A tyrosine sits on a largely helical face of an HCP-like protein from Rhizophagus irregularis, beside aliphatic side chains and within a rim of charged ones. This face is the target of a 93-residue helical minibinder.

Target sequence: MYTADLGHNKAQYNLALMYKDGEGVEKDYNKTFEFSKRSAEGKYYRGVLQLGICYYEGIGTSVNKQKGYELIQEAKILEKRRTK

Starting binder: MSKKKIKLKSSEDALEFFKFLRKELARSEASLLYLEIAQMEDKFRRGELSLSEVTVSNVEKEIRKAGKENNVSEKDVEKIIEKMYKYAAEKSQ

Backbone model:
């Protein structure tokens, strides 16, 4: 269960990057935000980081720099827990 | 080529430099350091950092410190530093 959920969250993060950069699809910042949010809900640290960047820069959402900072701080904590 | 400090000549140059670094960090293996650059940029926009405090060497120092604090590998930090100095050298002519 747990490792299977991680694979889903990584895939959602990769989809967010695809829509952000237009890799094989047209750029779509709303989808960038949506997939970043889904990945972050699964607590994958790169997904949480990407969601934070979305809020900081207004990618697919209104700019909210405070929430962006909080999410990036959370991503750092999650990364440390992952590497032990 | 010289390893001399490369100065940002104007506030506009400093903001372009921060924008470049945020973009490079966001796509790199050092992306956890995004906040360090974003916070420096915000302080600069608010007037809490002067142009003289935002030198390329000072930014390098902060990136290296943040890399150690966040367990980002030296290799990944060096990649960002290399790109930073290449960008800065191109702008200084």
């Amino acid at each position: 269960m747990y490792t299977a959920d991680l694979g889903h969250n990584k895939a959602q993060y990769n989809l967010a990057l695809m829509y952000k950069d237009g890799e094989g699809v047209e750029k779509d910042y709303n989808k960038t935000f949506e997939f970043s949010k889904r990945s972050a809900e699964g607590k994958y640290y790169r997904g949480v980081l990407q969601l934070g960047i979305c809020y900081y820069e207004g990618i697919g959402t209104s700019v909210n720099k405070q929430k962006g900072y909080e999410l990036i701080q959370e991503a750092k904590i999650l990364e440390k827990r992952r590497t032990k | 080529m010289s390893k001399k400090k490369i100065k940002l000549k104007s506030s506009e140059d400093a903001l372009e430099f921060f924008k470049f670094l945020r973009k490079e960090l966001a796509r790199s293996e050092a992306s956890l350091l995004y906040l360090e650059i974003a916070q420096m940029e915000d302080k600069f926009r608010r007037g809490e950092l002067s142009l003289s405090e935002v030198t390329v060497s000072n930014v390098e120092k902060e990136i290296r410190k943040a890399g150690k604090e966040n367990n980002v590998s030296e290799k990944d930090v060096e990649k960002i530093i290399e790109k930073m100095y290449k960008y800065a050298a191109e702008k200084s002519q």

All structures and outcomes here are computed rather than measured, so scoring higher means only that binding is predicted to be better.

The tyrosine is the target's Tyr56. The binder's second helix lies against it and the target's Ile53, Tyr69 and Ile72, while the first helix and following loop pair charges with the target's Asp21, Arg46 and Glu57. Each candidate is built from, and compared with, the best design so far, called the incumbent.

## Candidate 1

R27K+L32A alters an arginine paired with the target's Asp21 and a leucine resting on its Ala75, Lys76 and Glu79. The candidate scores level with the starting design, which stays. The binder's Lys27 finds no steady partner and its Ala32 keeps only the target's Lys76, so the lost contacts seem dispensable here.

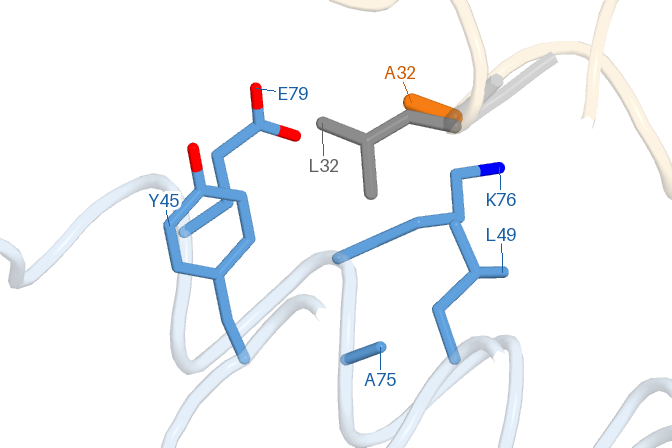
L32A near the target's Ala75, Lys76 and Glu79, with the old side chain gray, the new one orange and target residues blue. These views use one predicted model apiece and draw its polar contacts as dashes; the discussion ignores those that don't recur across predictions.

## Candidate 2

R22Y+S31W+A38Y+D42L replaces the binder's salt-bridge partners for the target's Glu57 and Lys65, a serine grazing its Arg46 and Leu49, and an alanine against its Tyr56. The result falls far below the incumbent. No reliable pose emerges; lost charge pairs and crowding by large rings are both plausible causes.

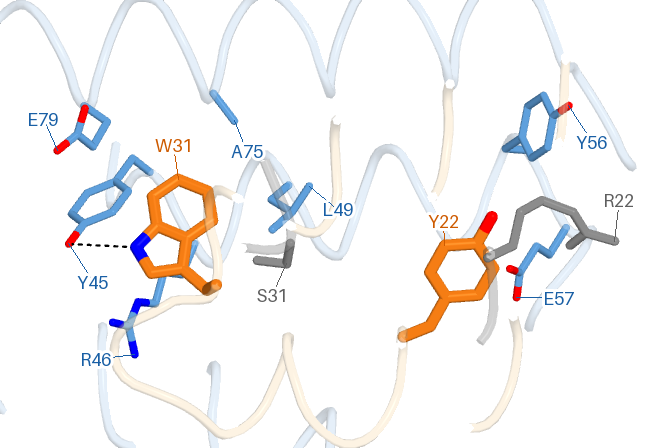
S31W and R22Y with the target's Arg46, Leu49, Tyr56 and Glu57.

## Candidate 3

In S31N+Q39P, the same serine changes along with a glutamine lying on the target's Tyr69. This pair scores below the incumbent, and the binder's placement is uncertain. Proline, lacking a backbone amide hydrogen, may disturb the second helix, though asparagine could also contribute.

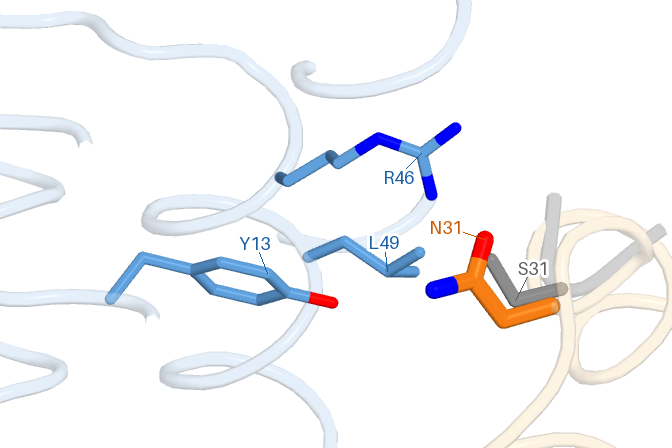
S31N near the target's Tyr13, Arg46 and Leu49.

## Candidate 4

R27E+E29R+E36Q+N71D reverses the charges facing the target's Asp21 and Arg46. The binder's Glu36 has no steady contact, and its Asn71 skims the target's Lys80. The score is essentially unchanged, and the incumbent remains. The binder docks differently, setting its Arg29 against the target's Leu17 and Asp21, which may offset the lost bridges.

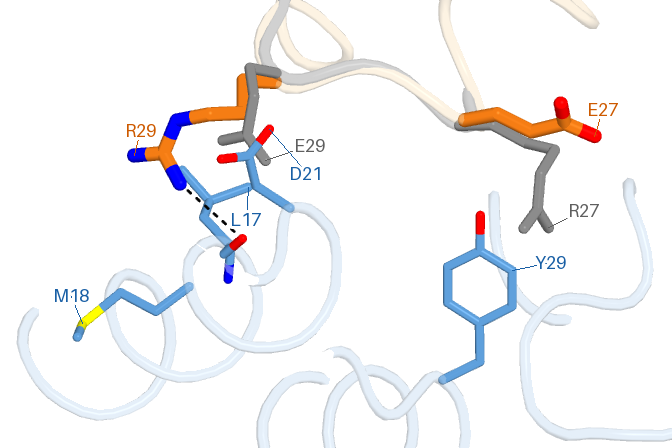
E29R and R27E near the target's Leu17, Asp21 and Tyr29, with the old binder laid onto the new pose.

## Candidate 5

R27K+E29P again changes the partners of the target's Asp21 and Arg46. It ties with the incumbent and is not kept. Neither new residue holds a steady contact, suggesting that these bridges add little at this stage, perhaps because water competes for the charges.

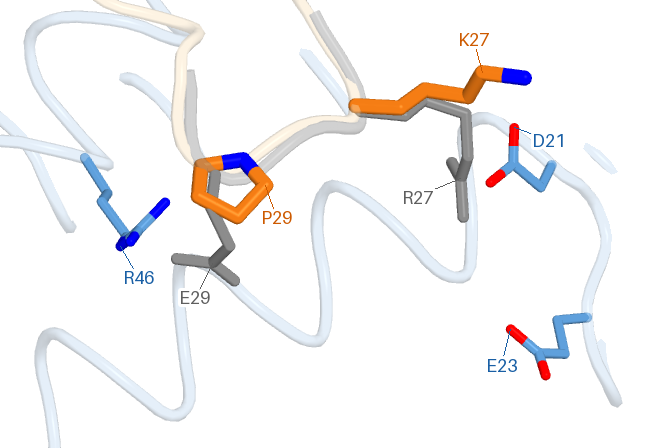
R27K and E29P with the target's Asp21, Glu23 and Arg46.

## Candidate 6

A26V+R27Q enlarges an alanine brushing the target's Lys20 and Ile53 and neutralizes the arginine paired with its Asp21. Scoring neither above nor below, it leaves the incumbent in place. The binder's Gln27 hydrogen-bonds to that aspartate, while its Val26 makes only glancing contacts, apparently too light to matter.

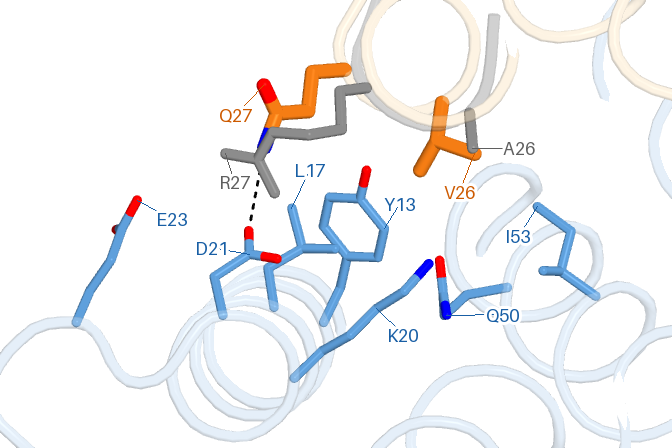
A26V and R27Q among the target's Tyr13, Lys20, Asp21 and Ile53.

## Candidate 7

S31A+Y34W changes the serine near the target's Arg46 and Leu49, and a tyrosine that packs on its Ile53, Tyr56 and Ile72 and hydrogen-bonds to its Glu57. The candidate scores far above the incumbent and replaces it.

The binder's Trp34 keeps the packing and now leans on the target's Glu57 instead of hydrogen-bonding to it. The binder's Ala31 just reaches the target's Leu49, and its Ala26 backbone gains a hydrogen bond to the target's Tyr13. The broader indole probably covers this nonpolar patch better, and alanine favors a helix, but their shares cannot be separated.

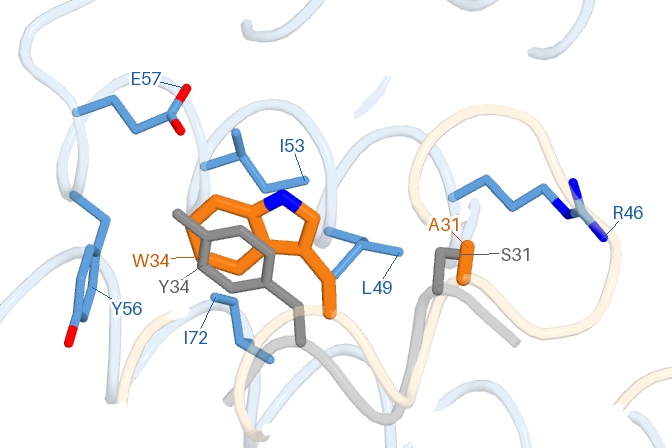
Y34W and S31A with the target's Leu49, Ile53, Tyr56, Glu57 and Ile72.

## Candidate 8

R22K+K23R+L33A+E62V swaps the basic residues that bridge to the target's Glu57 and graze its Asp21, and changes two without steady contacts. It scores above the incumbent, and all four mutations carry forward.

The binder's Lys22 preserves the first bridge, and its Arg23 forms one with the target's Asp21. Arginine's longer reach and broad guanidinium may explain the gain, although no mutation is tested alone. The binder's Glu41 also comes near the target's like-charged Glu57.

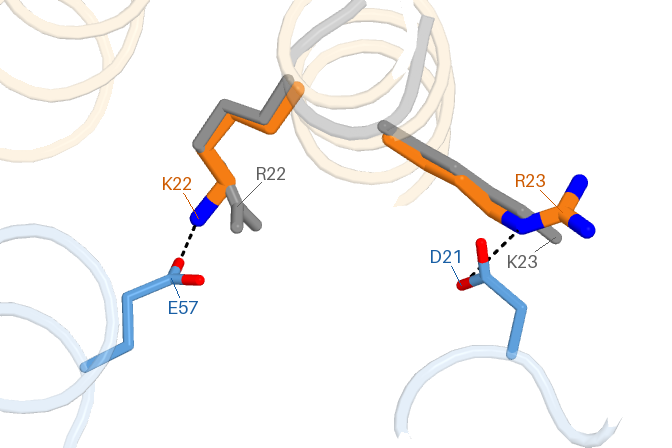
K23R and R22K with the target's Asp21 and Glu57.

## Candidate 9

S28G+E29Q+L32K+L35P alters two loop residues holding the target's Arg46, one through the backbone and one by charge. It also replaces leucines lying on the target's Tyr45, Ala75, Lys76 and Glu79, and on its Tyr56, Tyr69 and Ile72. The score drops far below the incumbent's. The loop's hold slackens, the binder's Lys32 retains only the target's Lys76, and its Pro35 loses the target's Tyr56. Thinner packing and a proline within the helix are likely contributors.

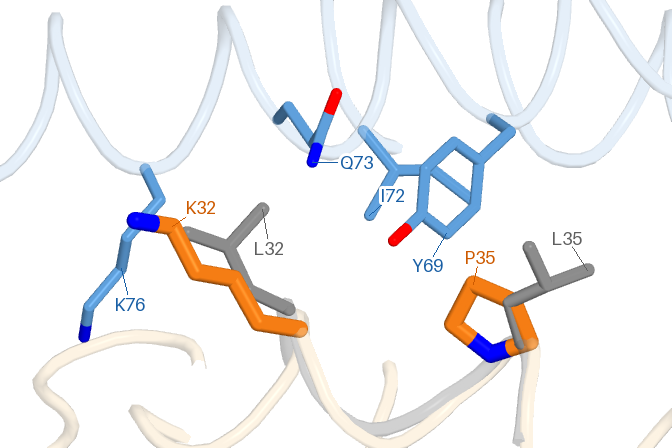
L32K and L35P near the target's Tyr69, Ile72 and Lys76, with the old binder laid onto the new pose.

## Candidate 10

L49I+S57A concerns binder residues in a loop and the third helix, neither in steady contact with the target. The score holds level, as does the incumbent's place. Both replacements likewise stay clear of the interface.

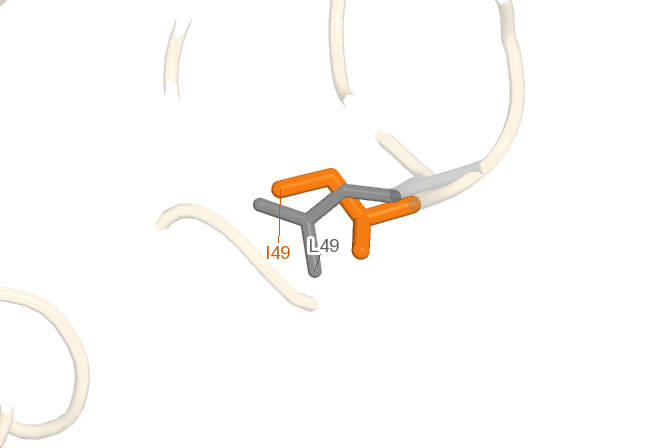
L49I, with no target residue close enough to draw.

## Candidate 11

K7S+K9S removes two loop lysines that have no lasting target partner. This scores on a par with the incumbent and is set aside. The serines make no steady contact either, so charge here appears unimportant.

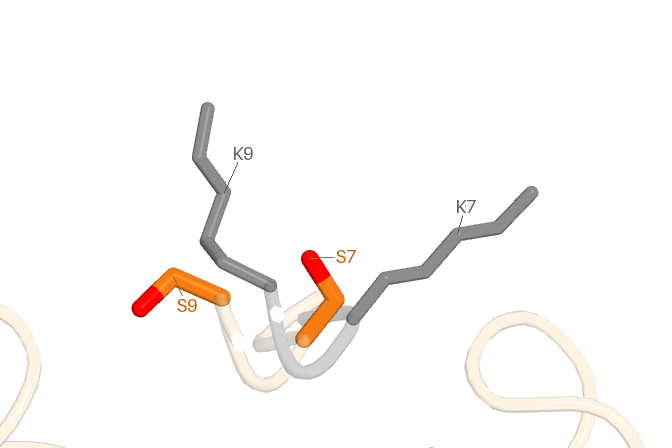
K7S and K9S, with no target residue in range.

## Candidate 12

R23S+A26G+L32M+N70T changes the binder's Arg23, paired with the target's Asp21; an alanine skimming its Tyr13; and a leucine and asparagine that both touch its Lys76. The combination lands far below the incumbent. The binder's Met32 still packs and its Gly26 backbone bonds to the target's Tyr13, but its Ser23 loses the salt bridge and Thr70 the hydrogen bond to the target's Lys76. Those losses may outweigh what remains.

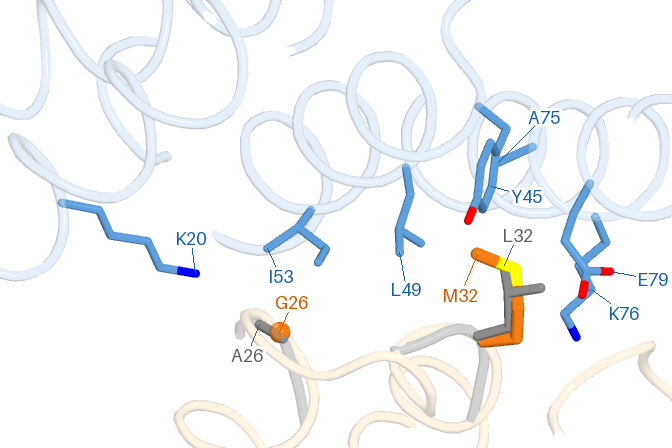
L32M and A26G with the target's Lys20, Tyr45, Leu49 and Lys76.

## Candidate 13

E36L+Q39H replaces a glutamate that now pairs with the target's Lys76 and a glutamine lightly touching its Tyr56 and Tyr69. Its score is far below the incumbent's. The binder's Leu36 has no steady contact, and its His39 only grazes the target's Tyr56. The lost bridge is a plausible cause; it had not formed when candidate 4 changed this glutamate without cost.

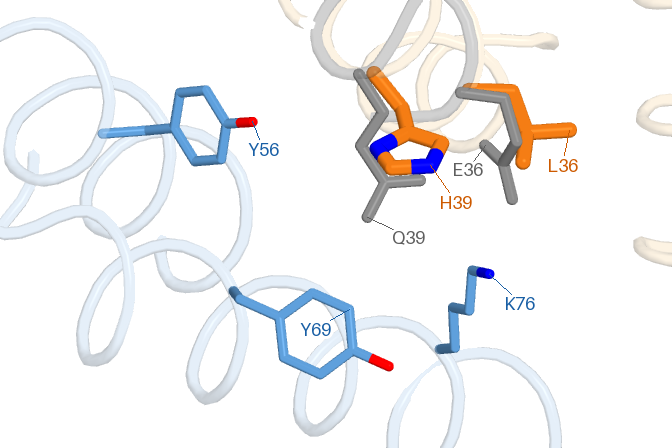
Q39H and E36L with the target's Tyr56, Tyr69 and Lys76.

## Candidate 14

R23D+E29P+E36P+D42Q alters partners of the target's Asp21, Arg46, Lys76 and Lys65; the binder's Asp42 also hydrogen-bonds to the target's Tyr56. The candidate comes in far below the incumbent. These bonds all disappear, along with one between the binder's Arg27 and the target's Glu23. An acid placed near the target's Asp21 and a helical proline probably compound the loss.

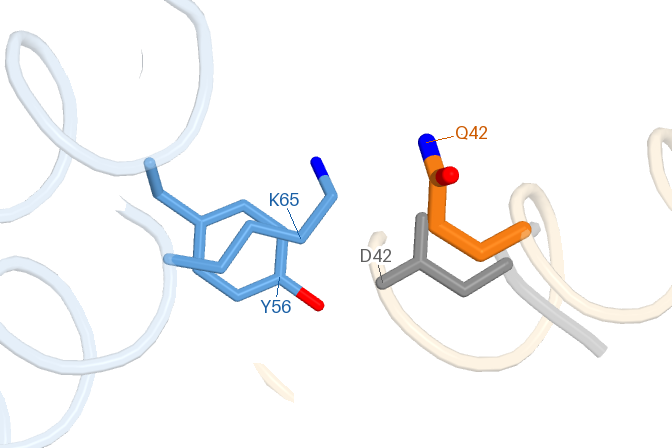
D42Q with the target's Tyr56 and Lys65.

## Candidate 15

R23P+L35F+D42H+N71F changes partners of the target's Asp21 and Lys65, the leucine against its Tyr56, Tyr69 and Ile72, and a noncontacting asparagine. The score sits far below the incumbent's. The binder's Phe35 keeps the leucine's neighbors and its Phe71 reaches the target's Lys80, but its Pro23 and His42 hold nothing steadily. Aromatic packing seems not to repay the missing charge pairs.

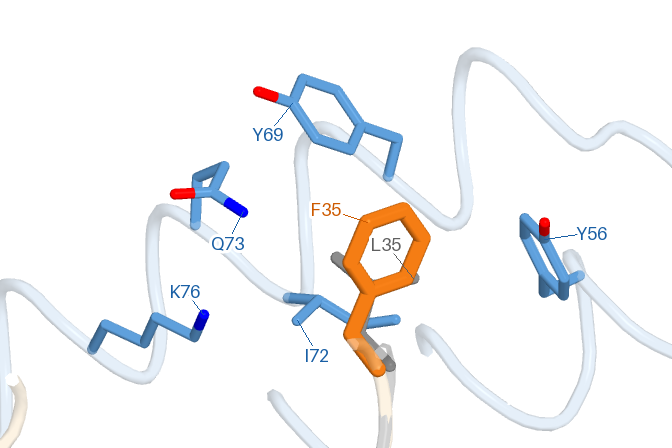
L35F among the target's Tyr56, Tyr69 and Ile72.

## Candidate 16

K22R+R27L+E29R+L35F changes the same leucine and residues bridging to the target's Glu57, Asp21, Glu23 and Arg46. It scores far below the incumbent. The pose shifts: the binder's Arg22 keeps its bridge and its Arg29 finds the target's Glu23, but its Phe35 leaves both tyrosines and its unchanged Arg23 loses the target's Asp21. Charge changes tolerated in the starting design may suit this network less well.

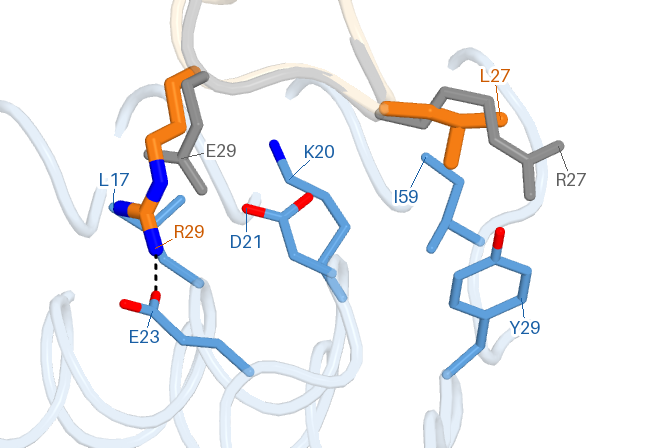
R27L and E29R near the target's Lys20, Asp21, Glu23 and Tyr29, with the old binder laid onto the new pose.

## Candidate 17

K9S+S11K moves a positive charge between two binder positions without steady target contacts. The score barely moves, and the incumbent stands. Neither new side chain engages the target, which probably explains the tie.

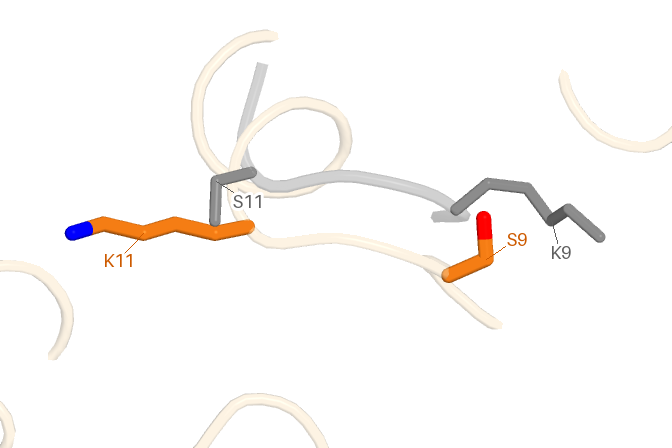
K9S and S11K, with no target residue near enough to show.

## Candidate 18

R27W+E29Y+A31M+W34F replaces partners of the target's Asp21, Glu23 and Arg46, the alanine beside its Leu49, and the tryptophan on its Ile53, Tyr56, Glu57 and Ile72. The outcome is a score far below the incumbent's. The binder's Phe34 keeps those neighbors and the other replacements all pack, yet the bridges vanish, including that of its unchanged Arg23. Added bulk appears a poor substitute for matched charges.

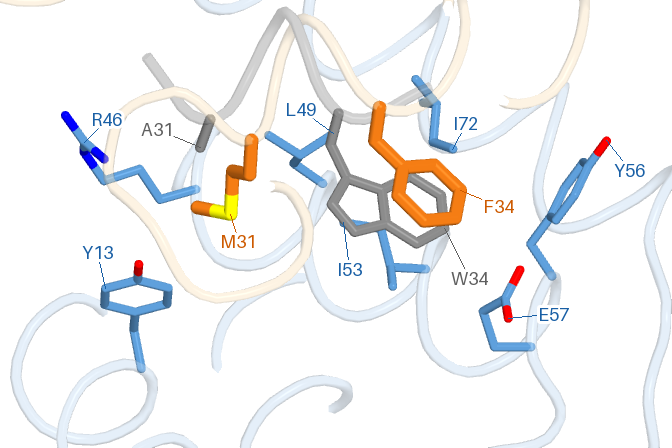
W34F and A31M with the target's Arg46, Leu49, Ile53, Tyr56 and Ile72.

## The resulting design

Candidate 8 is the best overall, carrying S31A+Y34W and R22K+K23R+L33A+E62V. It scores far above the start, with a confidently predicted interface.

Final binder: MSKKKIKLKSSEDALEFFKFLKRELARSEAALAWLEIAQMEDKFRRGELSLSEVTVSNVEKVIRKAGKENNVSEKDVEKIIEKMYKYAAEKSQ

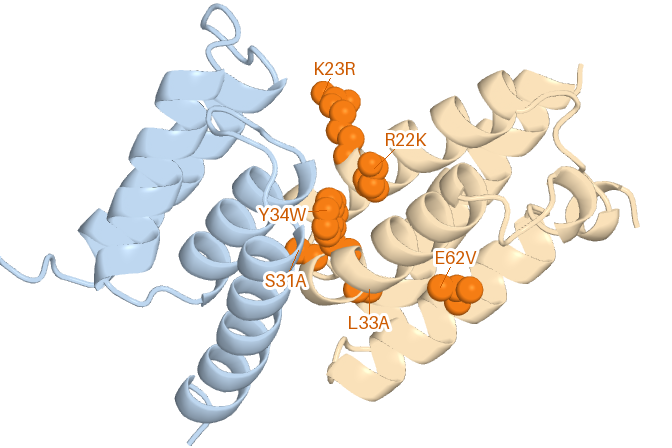
The whole final complex, with the target pale blue, the binder pale orange and side chains that differ from the start as orange spheres.

## What the target wants

The predictions favor a nonpolar center on the binder's second helix: Trp34 and Leu35 over the target's Ile53, Tyr56, Tyr69 and Ile72, small alanines at 31 and 38, and Leu32 alongside, although alanine was tolerated there early on.

Around it they favor complementary charges. The binder's Lys22 meets the target's Glu57, and its Arg23 and Arg27 meet the target's Asp21, with Arg27 also reaching the target's Glu23. The binder's Glu29, Glu36 and Asp42 answer the target's Arg46, Lys76 and Lys65, supported by hydrogen bonds from the binder's Ser28 backbone, Asp42 and Asn70.

They disfavor prolines within the contacting helices, bulk at binder position 31, and trading rim charges for hydrophobic groups. Every candidate that loses the Arg23 bridge scores far lower, but each carries several mutations, so these preferences rest on combinations rather than on single residues.